Q: The target is a DUF1822 family protein from Cyanobacteriota: MKPKFKTLEAWHQAELLMQPALIRLVDNIRSQVEPTDWKATYEEVQTPIPGYVLCLERNGEQHQFDLWEMCYKICFRDYTPTHAPGETTEVDIDTSLIEAETGEVAWQELEVKAKRVVTEVLAGLKLGTMSLD

The starting binder is: QIDPDANEELFDELFEEFKEFFKYIIDFIEALARRRKDGGGGGASSRSEAERIMARFQIWQAERRQ

Here is the predicted structure of the unmutated complex.
Amino acid sequence: MKPKFKTLEAWHQAELLMQPALIRLVDNIRSQVEPTDWKATYEEVQTPIPGYVLCLERNGEQHQFDLWEMCYKICFRDYTPTHAPGETTEVDIDTSLIEAETGEVAWQELEVKAKRVVTEVLAGLKLGTMSLD
Amino acid sequence: QIDPDANEELFDELFEEFKEFFKYIIDFIEALARRRKDGGGGGASSRSEAERIMARFQIWQAERRQ
Repeated sequence: MKPKFKTLEAWHQAELLMQPALIRLVDNIRSQVEPTDWKATYEEVQTPIPGYVLCLERNGEQHQFDLWEMCYKICFRDYTPTHAPGETTEVDIDTSLIEAETGEVAWQELEVKAKRVVTEVLAGLKLGTMSLD
Repeated sequence: QIDPDANEELFDELFEEFKEFFKYIIDFIEALARRRKDGGGGGASSRSEAERIMARFQIWQAERRQ
């Protein structure tokens, strides 16, 4: 999916958020996967657009998650994944991730959302690893 | 409103920057996880670490453009 920004301001807000969001995303993936039987790797892909996928593997079971899509789930408000490869979709920035007074990243809000997005993605897997203490 | 051609150009700029950043951060986070296991750098906030990573990446980008 390629985002379509409604305004230049929205584009600048995406530019502000995407690097912080990726950092928090990858760190949360690592910390939530570490206590499980899943093995995580990242693989570069060229389709539908160039990017990376998170690959989770356990006993021959494999799942792939698009890092662009996970970043969109963090940075955009009410983001719903599209099923059409390469589709352009109009997006809204989650401005709760931006401090209104300073225009800077709201780091506590970003951390909460990134953690929730990773938890939701992993909850969609078979849950043999979540019954531990 | 942004016209369609301008929006495609804006996305292409964002995409190229963040594709390089994806590669950079994936390698960096794995290295950090190994060090945390050994030393426990536990006092630093996630904000402070992220700001350092982004600043270092900006320097790396500036050097590539020379």

A: All structures and binding effects here are computed, not measured.

Q: The first candidate gives the binder leucine in place of Ile2, tryptophan in place of Phe11 and leucine in place of Ile53. The originals touch target residues including Leu8, Pro3 and Ile23, respectively. Upgrade or downgrade?

A: A predicted sideways move, so the parent sequence stays. The tryptophan adds target Phe5, Trp68 and Tyr72, but Leu2 loses target Phe5 and Leu8, possibly offsetting that.

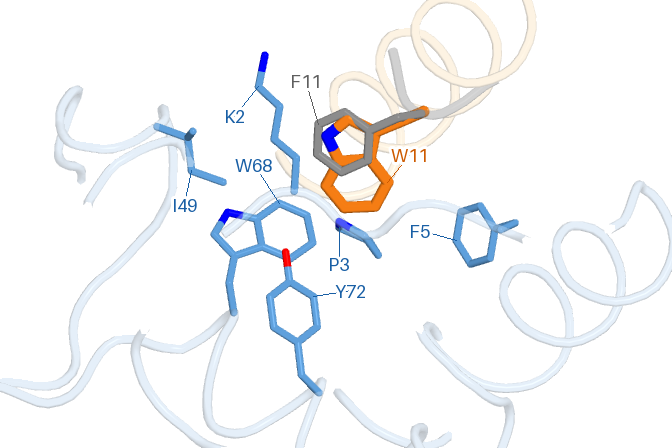
Tryptophan (orange) in place of Phe11 (gray), with target Pro3, Trp68 and Tyr72 (blue). Dashes in these pictures mark polar contacts in a single prediction; the text goes by what most predictions agree on, which may be fewer bonds.

Q: Consider arginine in place of Ile2, glutamine in place of Phe21 and phenylalanine in place of Arg47. Phe21 lies against target Gln19, Leu22 and Ile23; Arg47 pairs with target Glu104. Is binding raised, lowered or preserved?

A: Preserved, as modelled, and nothing is kept. The salt bridge goes, while Gln21 hydrogen-bonds to target Gln19, perhaps compensating for lost packing.

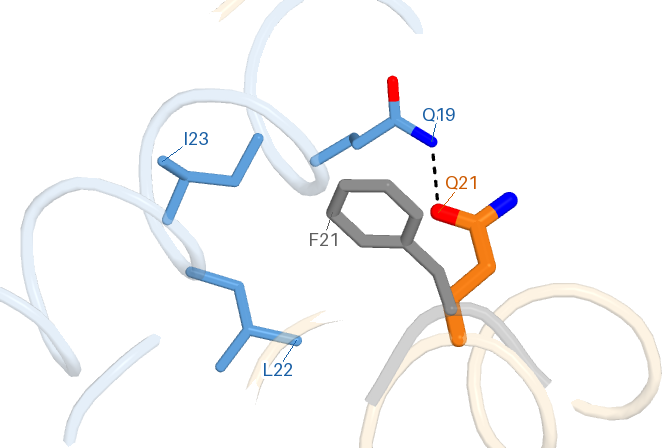
Glutamine in place of Phe21, with target Gln19, Leu22 and Ile23.

Q: Say we put glutamine in place of Phe11, leucine in place of Arg47 and leucine in place of Met54. The latter two, on the second helix, touch target Trp107. Gain or loss?

A: No real predicted change, so the parent sequence stands. Both leucines still meet target Trp107 and Gln11 hydrogen-bonds to target Pro3's backbone, which may suffice.

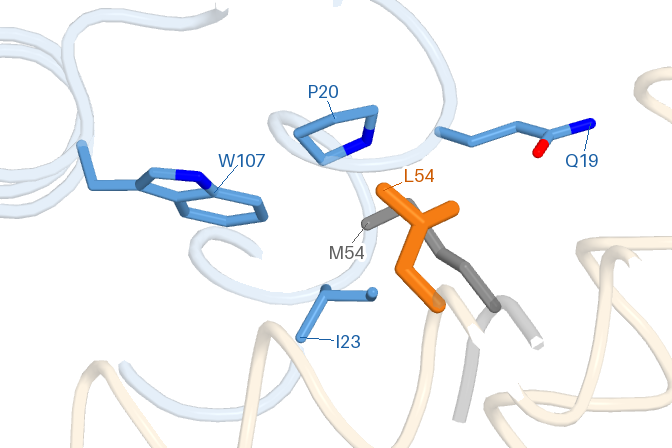
Leucine in place of Met54, with target Pro20, Ile23 and Trp107.

Q: Weaker or stronger with phenylalanine in place of Leu14 and isoleucine in place of Trp60? Leu14, on the first helix, touches target Phe5 and Glu15; Trp60 has no steady partner.

A: Stronger, by prediction, and this becomes the parent sequence. Phe14 nestles against target Trp11, Ala14 and Met18, a nonpolar patch that plausibly suits a ring. Ile60 makes no lasting contact, though its contribution cannot be separated.

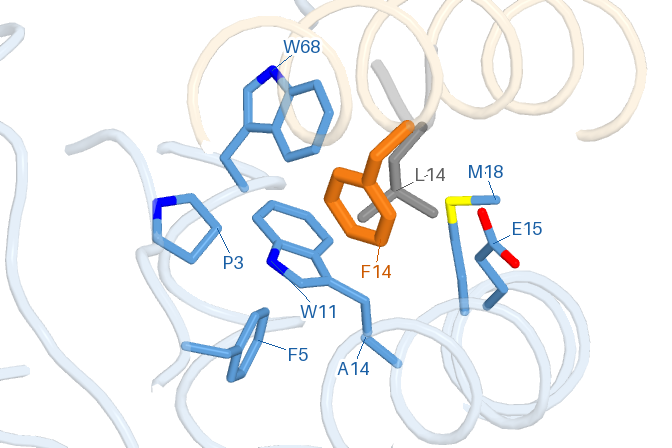
Phenylalanine in place of Leu14, with target Trp11, Ala14 and Met18.

Q: What's the likely effect of glutamate in place of Asn7, glutamate in place of Arg47 and histidine in place of Phe57? Asn7 hydrogen-bonds to target Trp11, Arg47 pairs with target Glu104, and Phe57 grazes target Gln19.

A: A large predicted loss. The hydrogen bond and salt bridge both disappear, and reversing the charge near target Glu104 may add to the cost.

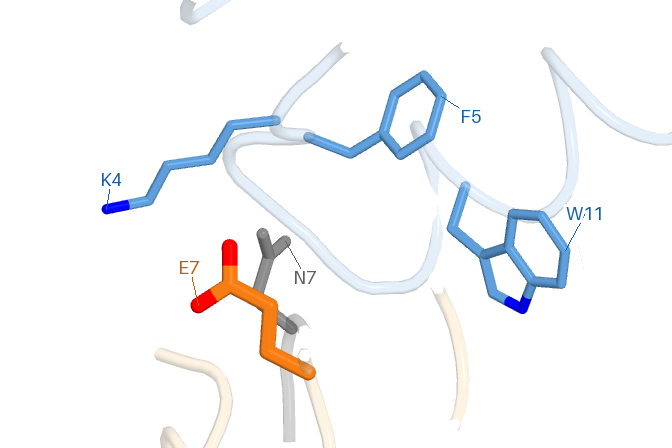
Glutamate in place of Asn7, with target Lys4, Phe5 and Trp11.

Q: Which way does binding move with tryptophan in place of Phe11, arginine in place of Glu30 and proline in place of Ser46? Phe11 touches target Lys2, Pro3 and Trp11; the others only brush the target.

A: Upward, as computed, and all three carry forward. Binder Trp11 reaches target Ile49 and Trp68, Arg30 hydrogen-bonds to target Tyr42's backbone, and Pro46 rests on target Arg24. The larger ring may help, but it brings no net gain in the first candidate.

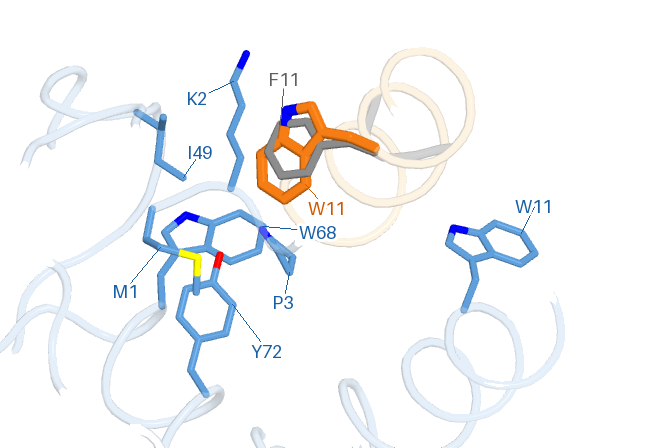
Tryptophan in place of Phe11, with target Pro3, Ile49 and Trp68.

Q: Next come histidine in place of Arg47, methionine in place of Ala50 and valine in place of Ile53. Together the originals cover target Ile23, Glu104 and Trp107. Upgrade or downgrade?

A: A predicted downgrade. His47 and Met50 meet target Asp27, and Val53 loses steady contact. Giving up their contacts with target Glu104 and Trp107 may contribute.

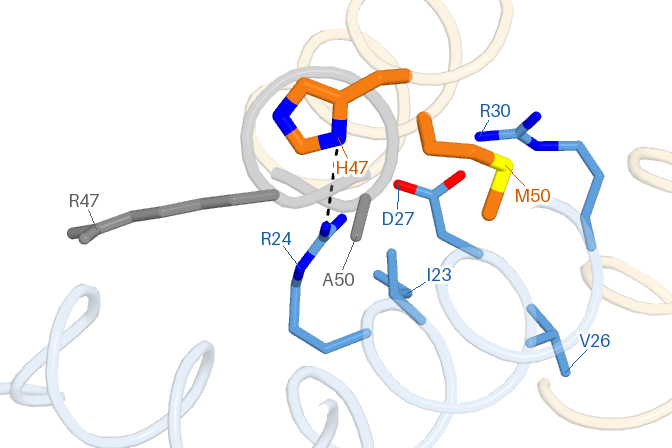
Methionine in place of Ala50 and histidine in place of Arg47, with target Ile23 and Asp27 and the old binder overlaid on the new pose.

Q: Consider glutamine in place of binder Trp11, which reaches target Ile49 and Trp68, and leucine in place of Phe21, which reaches target Ile23. Is binding raised, lowered or preserved?

A: Sharply lowered, by prediction. Those three contacts vanish, suggesting that the smaller side chains together cover too little nonpolar surface.

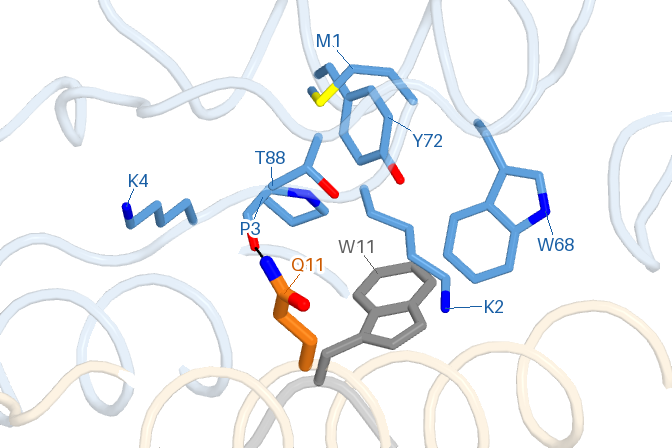
Glutamine in place of binder Trp11, with target Lys2, Pro3 and Trp68.

Q: Say we put glutamate in place of Ile25, tyrosine in place of Ile26 and glutamine in place of Ile29. These isoleucines cover target Leu22, Val26, Tyr42 and Tyr52. Gain or loss?

A: A large predicted loss, with no reliable placement of the binder. New contacts cannot be read, but charge and polarity probably suit this greasy surface poorly.

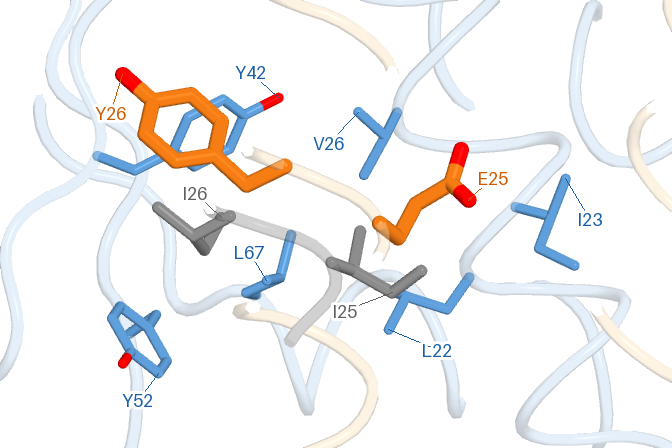
Glutamate in place of Ile25 and tyrosine in place of Ile26, with target Leu22, Val26 and Tyr52.

Q: Weaker or stronger with valine in place of binder Trp11, threonine in place of Ile25 and leucine in place of Met54? Their target partners include Trp68, Leu22 and Trp107, respectively.

A: Weaker, as modelled. Thr25 stays in contact, but Val11 misses target Trp68 and Leu54 misses target Trp107. Binder Arg30 and Arg47 also lose polar links, so the cost may be shared.

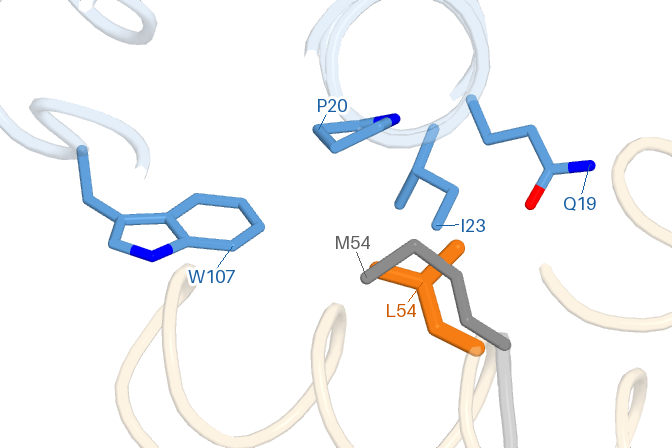
Leucine in place of Met54, with target Gln19, Ile23 and Trp107.

Q: What's the likely effect of methionine in place of Phe22, valine in place of Ile26 and leucine in place of Ile53? Phe22 sits among target Leu22, Tyr52, Leu67 and Trp68; Ile26 touches target Tyr42 and Tyr52, and Ile53 target Ile23.

A: A predicted gain, giving a new parent sequence. Those contacts persist, Met22 adds target Gly51, and binder Ile2 gains a backbone hydrogen bond to target Lys6. Flexible methionine may fit better, though no candidate isolates it.

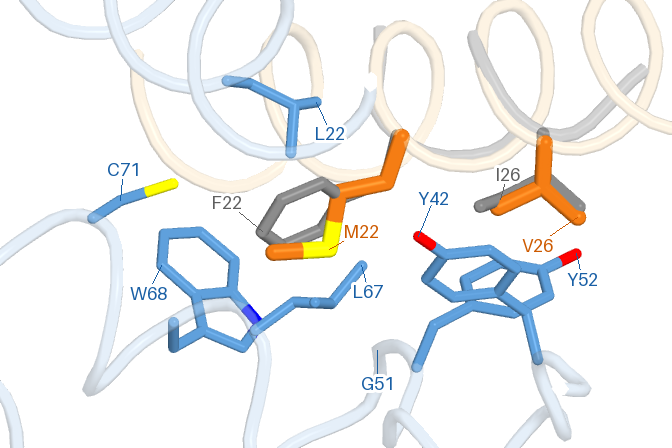
Methionine in place of Phe22 and valine in place of Ile26, with target Tyr42, Gly51 and Tyr52.

Q: Which way does binding move with leucine in place of each of Gln1, Glu17 and Phe21? The first two skim the target, while Phe21 lies on target Gln19, Leu22 and Ile23.

A: Steeply downward, by prediction. No dependable bound arrangement emerges, so contacts cannot explain why.

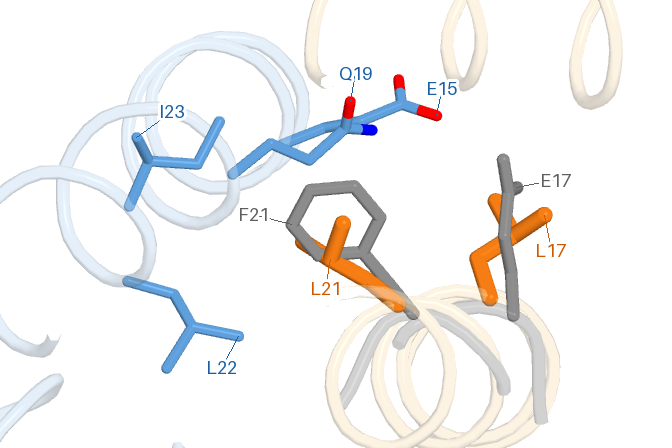
Leucine in place of Phe21 and Glu17, with target Glu15, Gln19 and Ile23.

Q: Take histidine in place of Phe18, phenylalanine in place of Arg47 and asparagine in place of Phe57. Phe18 is surrounded by target Met18, Gln19, Leu22, Trp68 and Cys71. Upgrade or downgrade?

A: A large predicted downgrade. His18 hydrogen-bonds to target Gln19 but loses target Leu22 and Cys71. Binder Phe47 also appears in a neutral candidate, so suspicion falls on the polar ring in a mostly nonpolar pocket.

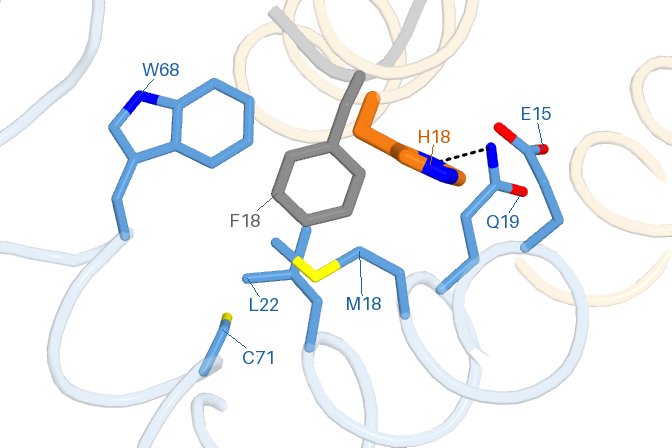
Histidine in place of Phe18, with target Gln19, Leu22 and Cys71.

Q: Consider isoleucine in place of that same Phe18, and arginine in place of Ala50, which touches target Ile23 and Trp107. Is binding raised, lowered or preserved?

A: Greatly lowered, as computed, and the binder shifts. Ile18 keeps only target Met18 and Trp68, while Arg50 approaches target Arg24 and Arg30. Both poor filling and charge repulsion could hurt.

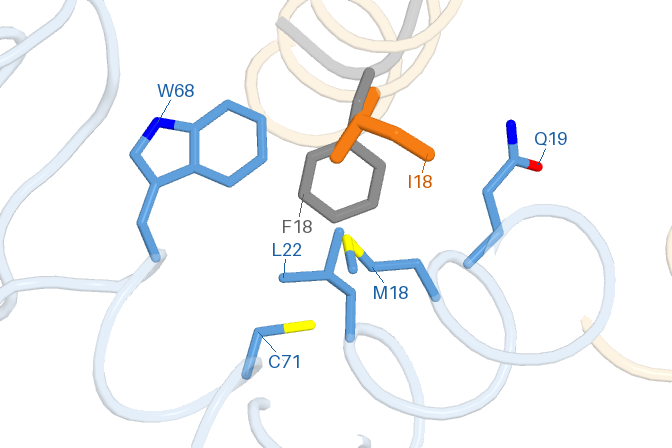
Isoleucine in place of Phe18, with target Met18, Leu22 and Trp68.

Q: Say we put leucine in place of Ile2, glutamate in place of Asn7 and serine in place of Phe15. The first two hydrogen-bond to the target's backbone; Phe15 touches target Ile49, Pro50 and Trp68. Gain or loss?

A: No real predicted change, and the parent sequence stays. Both hydrogen bonds go and Ser15 keeps only target Trp68, but a salt bridge from Glu7 to target Lys4 may compensate.

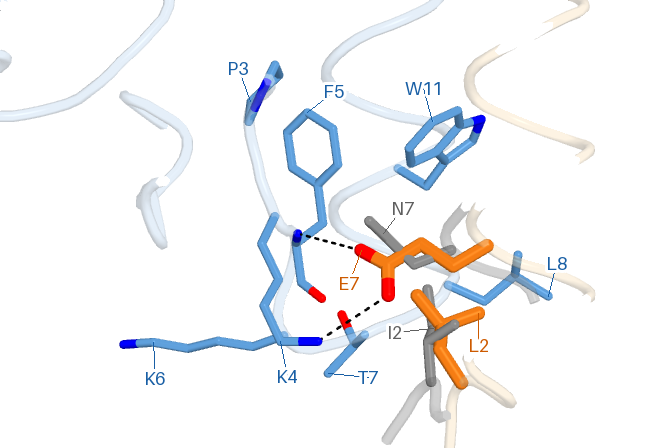
Leucine in place of Ile2 and glutamate in place of Asn7, with target Lys4, Lys6 and Leu8.

Q: Weaker or stronger with tryptophan in place of Phe14, leucine in place of Phe21 and tyrosine in place of binder Val26? Their target partners include Met18, Ile23 and Tyr52, respectively.

A: Much weaker, by prediction. All three contacts go, and Trp14 lies against target Phe5, Ala14 and Glu15. The larger rings may not fit, though every candidate with binder Leu21 fares badly.

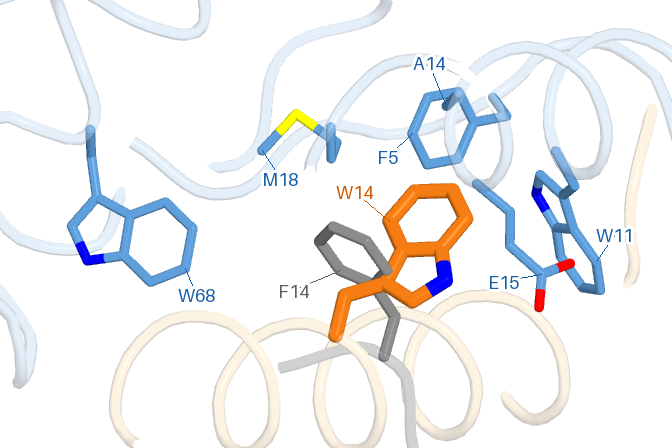
Tryptophan in place of Phe14, with target Phe5, Ala14 and Met18.

Q: Which design is best overall?

A: The one carrying the mutations to Trp11, Phe14, Met22, Val26, Arg30, Pro46, Leu53 and Ile60. It has a confidently modelled interface and far better predicted binding than the start: QIDPDANEELWDEFFEEFKEFMKYIVDFIRALARRRKDGGGGGASPRSEAERLMARFQIIQAERRQ

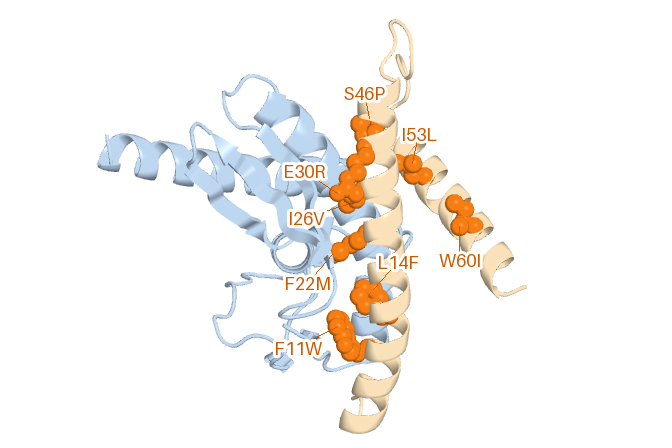
The final complex, with the target pale blue, the binder pale orange and mutated side chains as orange spheres.

Q: What does this target want from a binder?

A: The predictions favor a nonpolar face on the binder's first helix: aromatic Trp11, Phe14 and Phe18 and flexible Met22 around target Trp68, followed by aliphatic side chains at binder positions 25, 26 and 29. Binder Phe21, a small Ala50, Leu53 and Met54 cover target Ile23. Binder Arg30 and Arg47 add polar links, although Arg47 is sometimes replaceable.

They disfavor combinations that shrink binder Trp11 or Phe18, put leucine at 21, add polarity at 25 and 29, or place tyrosine at 26 or bulk at 50. Because the mutations come in groups, each single-position preference remains an inference.